The target is nitrogen regulatory protein P-II from Alphaproteobacteria.

Target sequence: MTAFELSLHRLRKIEIVVRAEDHHMVEDLLEASGIGGWTKIRDVAGMGHSGFHQGKTIFNDQTGLVMYVGVAESKVISDVARGLSRLFETRAGVTFLSDVEVIRSDYFATHETVAR

Starting nanobody, numbered sequentially rather than by an antibody scheme: EVQLVESGGGVVQPGGSLRLSCAASGFTFEFFSMHWVRQAPGKGPEWVSSISWFENTTLYADSVKGRFTISRDNSKNTLYLQMNSLRPEDTALYYCARTIFSKLPPGLTMEDFTYSSQGTLVTVSS

The predicted pose of the binder on its target:
Amino acid sequence: MTAFELSLHRLRKIEIVVRAEDHHMVEDLLEASGIGGWTKIRDVAGMGHSGFHQGKTIFNDQTGLVMYVGVAESKVISDVARGLSRLFETRAGVTFLSDVEVIRSDYFATHETVAR
Amino acid sequence: EVQLVESGGGVVQPGGSLRLSCAASGFTFEFFSMHWVRQAPGKGPEWVSSISWFENTTLYADSVKGRFTISRDNSKNTLYLQMNSLRPEDTALYYCARTIFSKLPPGLTMEDFTYSSQGTLVTVSS
Repeated sequence: MTAFELSLHRLRKIEIVVRAEDHHMVEDLLEASGIGGWTKIRDVAGMGHSGFHQGKTIFNDQTGLVMYVGVAESKVISDVARGLSRLFETRAGVTFLSDVEVIRSDYFATHETVAR
Repeated sequence: EVQLVESGGGVVQPGGSLRLSCAASGFTFEFFSMHWVRQAPGKGPEWVSSISWFENTTLYADSVKGRFTISRDNSKNTLYLQMNSLRPEDTALYYCARTIFSKLPPGLTMEDFTYSSQGTLVTVSS
């Protein structure tokens, strides 16, 4: 009947922080996963205690960090994470996974209908 | 830019062998599933073989099982197809192709592939 006009859909979020020089590998992995899109944030800084540190200061952009944010169904995000695990065997980086809700159009309400 | 360059084709007698190579550049080769697809004169494309990165799973069309072997060398960004016991019906233009790593048979369609435009011609004739 009358439905909530704003539909929320549960998905998974992945955040990936790597050195800027490794951006091609991460972007290729994201492409290979079939993820629909991602956000790249340049010139990221961070501090780690067990491995990954920003090698870049405000004085050396070439060694800075880049961050990617992707949101997709759990299977896609799990595949990306698996690929990152392999990438991180030889490259510095860190990734974070979390559950999110996204704001979607009415299209998702049709797909979320309980089976009949 | 994605580039896939096939080589190793030629003319060979029935029962002979050929080894095809596909040199890849412009992308991180090891993250993609790789495939061989062939197109015989007057026919549509036919999937031949696939190799997955995650599990190094190899798959073959029934028509080539036991005769063809797909392999990859990620350190050289190169895909291979060893073709033994060749038959006249193996005559075709052979393409290498890539897909996202989750696209493997039987869930694979021809629209999933990224192809080179060139291919390498294999002719098996007496």

All structures here are modelled, and every effect on binding is a prediction, not a measurement.

Step 1 is Ile100Tyr, at a binder residue resting against the target's Ala32. With this variant, binding is expected to decrease relative to the starting design, which remains the current lead. No reliable pose emerges, but the ring may be too bulky for this spot against the target helix.

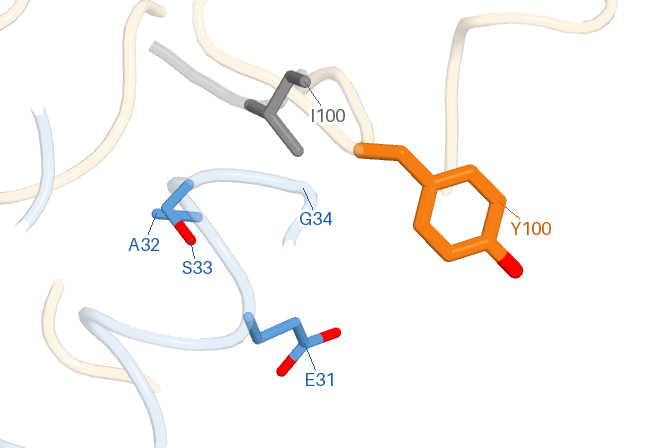
Ile100Tyr overlaid on the lead's pose near target Glu31 to Gly34, with the old side chain gray, the new one orange and target residues blue. Each close-up shows one of several predicted models, with close polar atoms joined by dashes; the text counts only contacts that most of the models share.

Step 2 is Ile100Pro + Pro106Glu. Ile100 touches target Ala32, while Pro106 has no stable partner on the target. With both present, the binder's hold is predicted to loosen. Its placement becomes uncertain. Adding one proline and removing another could reshape the long binding loop, though neither change can be singled out.

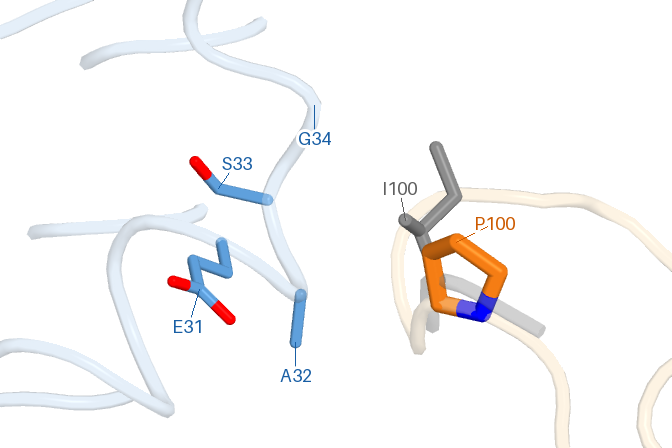
Ile100Pro beside target Glu31, Ala32, Ser33 and Gly34.

Step 3 is Phe27His + Phe101Trp. Phe27 grazes target Asp28, while Phe101 lies against target Leu29, Ala32, Ser33 and Asp79 and shares a backbone hydrogen bond with Ala32. My read of the prediction: probably a loss in affinity. The pose is unresolved. Tryptophan may crowd its site, but the histidine could equally be responsible.

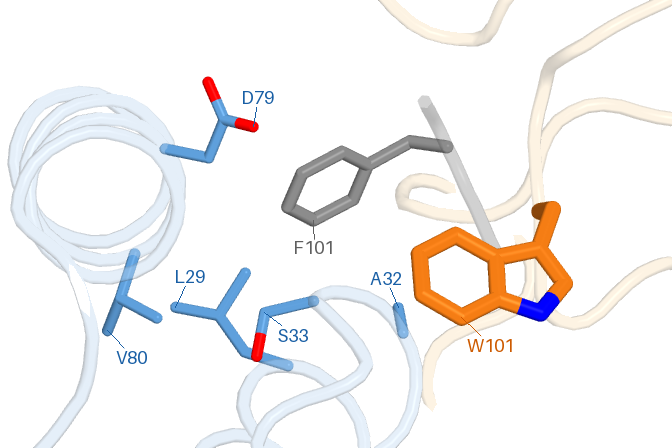
Phe101Trp overlaid on the lead's pose near target Leu29, Ala32, Ser33 and Asp79.

Step 4 is Thr28Leu + Phe54Leu. Thr28 touches and hydrogen-bonds to target Asp28, and Phe54 covers target Arg82 and Gly83. Once both are made, binding is expected to fall below the current lead's. There is no dependable pose to inspect, and losing either the hydroxyl or the flat ring could matter.

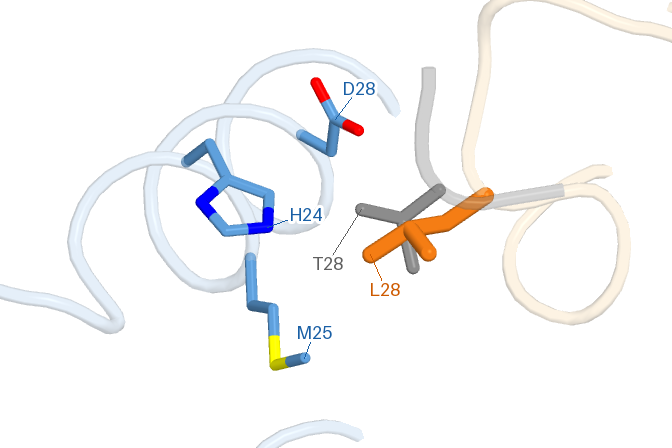
Thr28Leu beside target His24, Met25 and Asp28.

Step 5, Phe32Leu, replaces a ring lying on target Glu31 and Ala32. With leucine present, the modelled hold loosens. The binder finds no clear position, perhaps because the smaller side chain covers less of the helix.

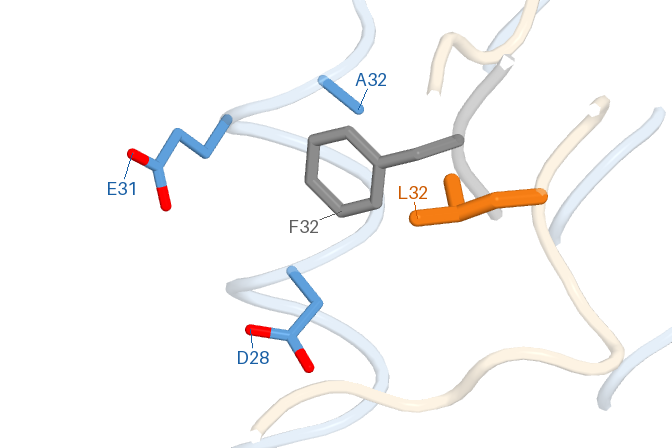
Phe32Leu near target Asp28, Glu31 and Ala32.

Step 6 is Phe31Leu, where the ring sits against target Met25, Asp28 and Leu29. I read this as a probable loss in predicted affinity. New contacts cannot be assigned. Leucine is still hydrophobic, which suggests that the ring's size or shape matters.

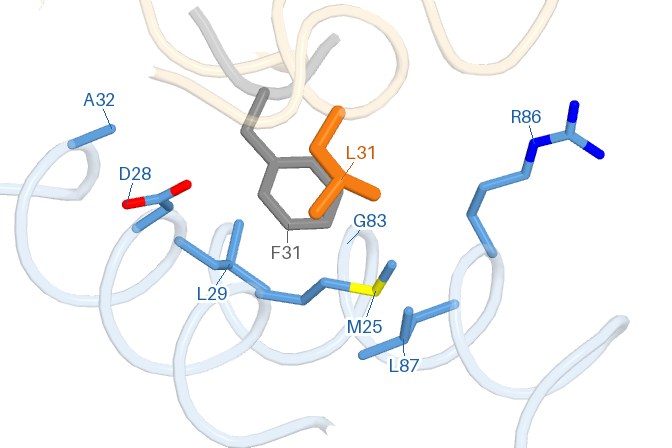
Phe31Leu among target Met25, Asp28, Leu29 and Gly83.

Step 7, Arg98Phe, replaces the arginine that forms a salt bridge with target Glu31. For this variant, binding is expected to decrease. The geometry is uncertain, but phenylalanine cannot pair with a carboxylate, so the missing charge is a likely cause.

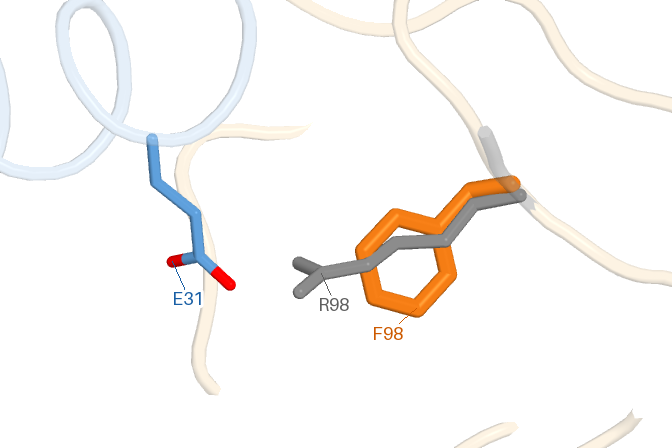
Arg98Phe overlaid on the lead's pose beside target Glu31.

Step 8, Phe31Lys, returns to the ring on target Met25, Asp28 and Leu29. With lysine there, the hold is predicted to loosen, and no convincing pose forms. Any attraction to Asp28 apparently fails to make up for the broad aromatic surface, which leucine also lacks.

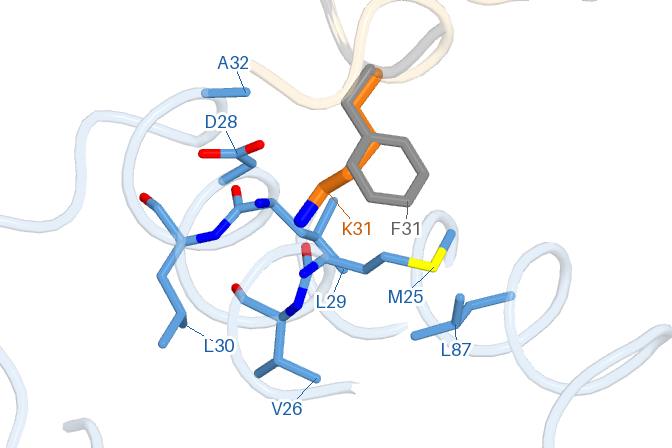
Phe31Lys overlaid on the lead's pose near target Met25, Asp28 and Leu29.

Step 9 is Ile100Asn, again at the contact with target Ala32. My read: probably no real difference in computed affinity, so the current lead keeps isoleucine. Asparagine still meets Ala32, and binder Trp53 picks up target Leu29. Set beside tyrosine, this suggests that modest size matters more here than hydrophobicity.

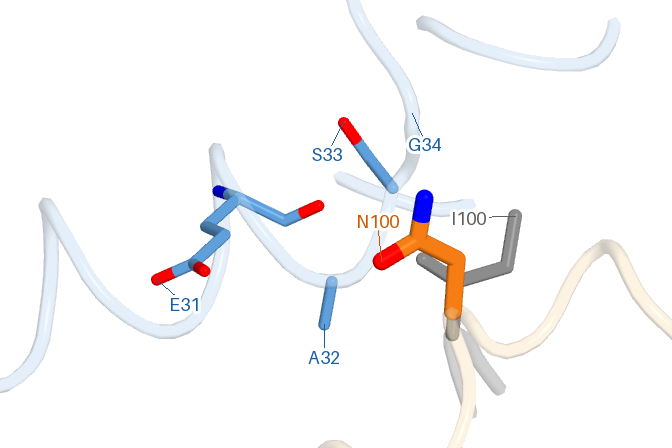
Ile100Asn beside target Glu31, Ala32, Ser33 and Gly34.

Step 10, Thr28Gln, changes a hydrogen-bonding partner of target Asp28. Once glutamine is in place, binding is expected to decline. The model settles on no trustworthy arrangement. Glutamine is polar too, but may be too long to reproduce threonine's close bonding geometry.

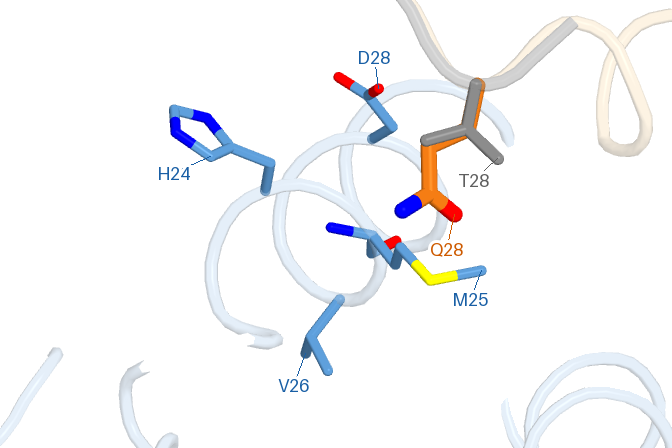
Thr28Gln overlaid on the lead's pose near target His24, Met25 and Asp28.

Step 11 is Phe27Met, at a ring that only brushes target Asp28. With methionine present, the predicted hold weakens and the pose is undetermined. So slight a contact hardly explains this; the ring may instead support the binder's own loop.

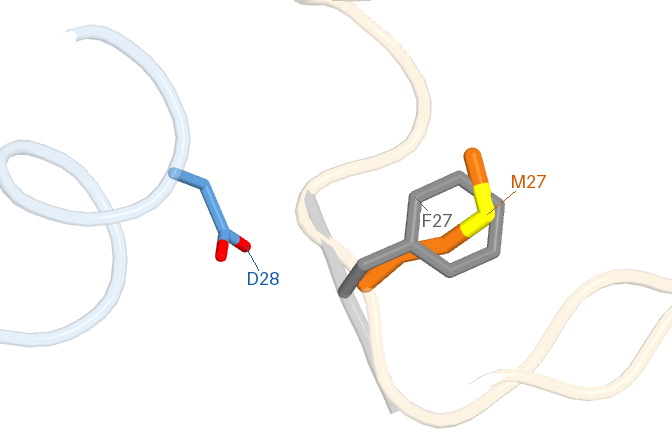
Phe27Met near target Asp28.

Step 12 is Glu30Ile + Phe101Met, still on the starting design. Glu30 has no lasting target contact, while Phe101 meets target Leu29, Ala32, Ser33 and Asp79. My read: probably a large gain in predicted affinity, and this becomes the current lead. Met101 keeps those contacts and the backbone bond to Ala32, and Ile30 leans on target Arg86. Binder Phe31 also reaches target Gly83, and Phe54 gains a backbone hydrogen bond to Arg86. Flexible methionine may let the binder seat better, though this step cannot divide the credit.

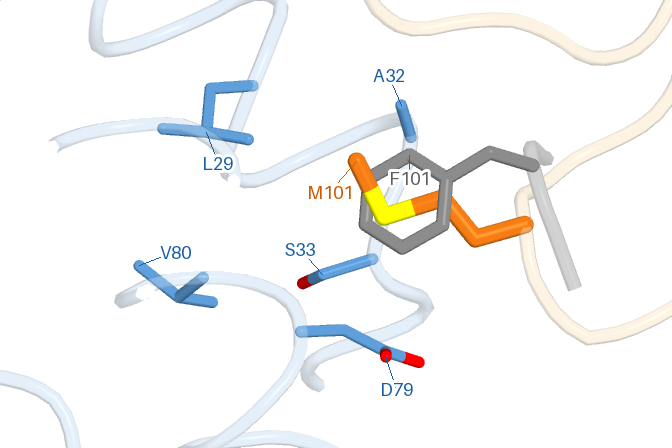
Phe101Met among target Leu29, Ala32, Ser33 and Asp79.

Step 13, Phe27Trp, enlarges the ring that skims target Asp28. With this variant, binding is expected to increase, and the change is carried forward. Tryptophan also only skims Asp28, so contacts do not explain the gain. Together with the methionine result, it suggests that a large aromatic braces the loop carrying binder Thr28 and Phe31.

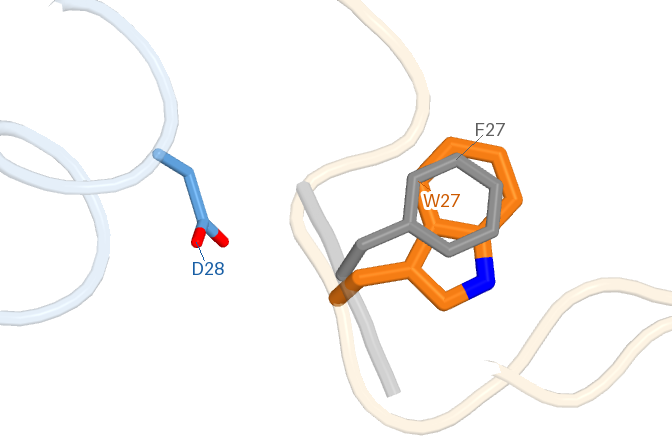
Phe27Trp near target Asp28.

Step 14 is Thr57Gln + Lys103Glu, at two residues without persistent target contacts. With both present, the hold is predicted to loosen sharply, and neither is kept. The new residues find no steady partners either. Binder Met101 picks up target Leu29, a contact absent from the current lead, while Phe54 loses its backbone bond to target Arg86. The charge reversal may be unfavorable near an acidic target surface, but it is not tested alone.

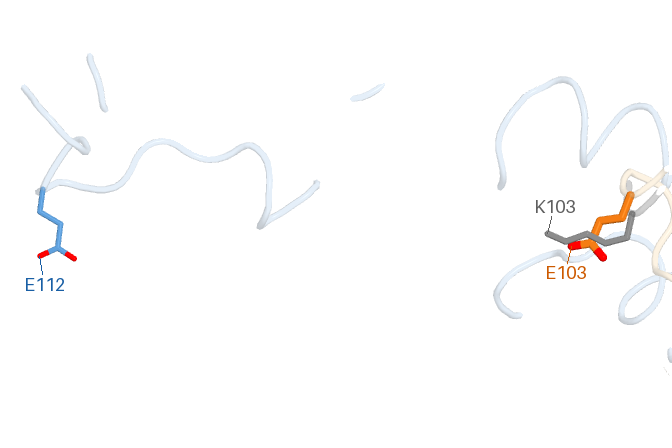
Lys103Glu with target Glu112.

Step 15, Met101Phe, restores the ring where methionine touches target Ala32, Ser33 and Asp79. My read of the model: probably a large loss in affinity, so methionine stays. Phenylalanine keeps those contacts and the backbone bond to Ala32 and adds target Leu29, yet binder Phe54 loses its bond to target Arg86. This single change shows that Met101 matters, perhaps because a rigid ring shifts the binder enough to disturb another loop.

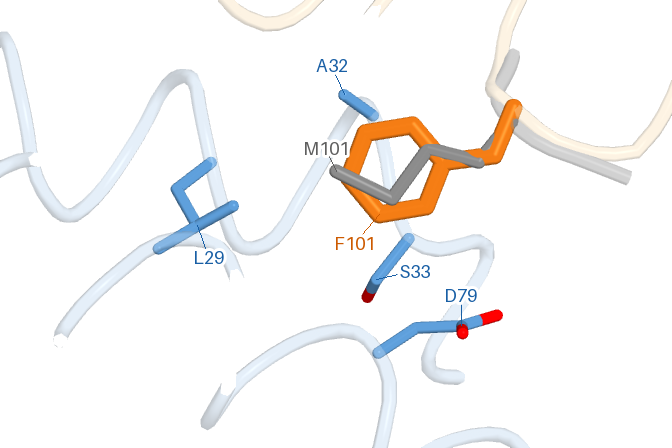
Met101Phe among target Leu29, Ala32, Ser33 and Asp79.

Step 16 is Ile30Ser, where isoleucine leans on target Arg86. Once serine is in place, binding is expected to stay level with the current lead, which retains Ile30. A backbone hydrogen bond to Arg86 replaces the packing and may compensate for it, so a hydrophobic side chain seems optional here.

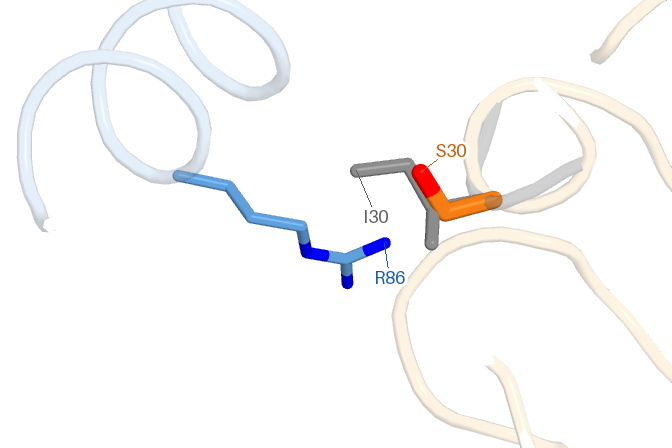
Ile30Ser beside target Arg86.

Step 17 is Ser33Asn, at a binder residue with no consistent target contact. Provided asparagine is present, the hold is predicted to tighten, and the change is kept. Asn33 has no steady target contact either, so the cause is unclear; it may help shape the neighboring loop.

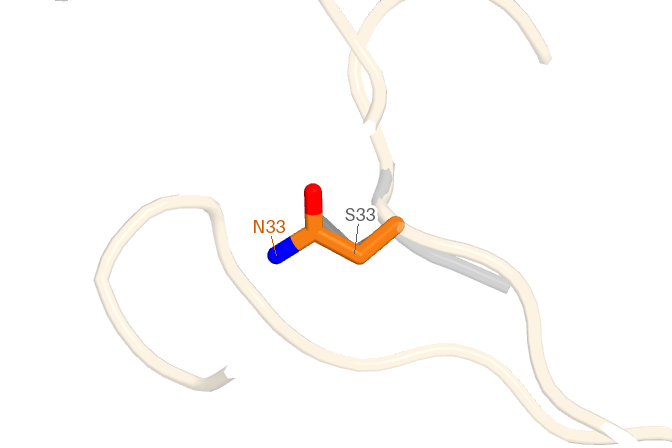
Ser33Asn on the binder, with no target residue close enough to be drawn.

The best design overall carries Phe27Trp + Glu30Ile + Ser33Asn + Phe101Met. Its interface is modelled with confidence, and its predicted binding is far better than the start's.

Final sequence: EVQLVESGGGVVQPGGSLRLSCAASGWTFIFFNMHWVRQAPGKGPEWVSSISWFENTTLYADSVKGRFTISRDNSKNTLYLQMNSLRPEDTALYYCARTIMSKLPPGLTMEDFTYSSQGTLVTVSS

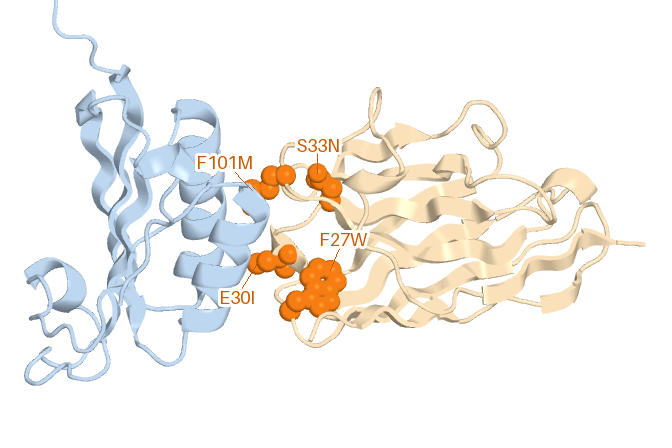
The whole final complex, with the target pale blue, the binder pale orange and side chains that differ from the start as orange spheres.

For this target, the predictions favor a binder that covers two helical stretches with nonpolar side chains and anchors itself to their acidic residues. Binder Thr28 offers a short hydrogen-bonding side chain to target Asp28, and Arg98 a positive charge to target Glu31. The rings of binder Phe31 and Phe32 cover target Asp28, Leu29, Ala32 and Gly83. Binder Trp53 and Phe54, neither changed alone, lie along target Arg82, Gly83 and Arg86, with backbone hydrogen bonds to Arg86.

At binder position 101, the predictions strongly favor flexible methionine over phenylalanine against target Ala32, Ser33 and Asp79. Position 100 accepts isoleucine or asparagine, and position 30 isoleucine or serine. Trp27 and Asn33 are favored despite little or no target contact. The predictions argue against removing the rings at binder positions 27, 31 or 32, lengthening Thr28, losing the charge at 98, or placing a bulky aromatic at 100 or 101.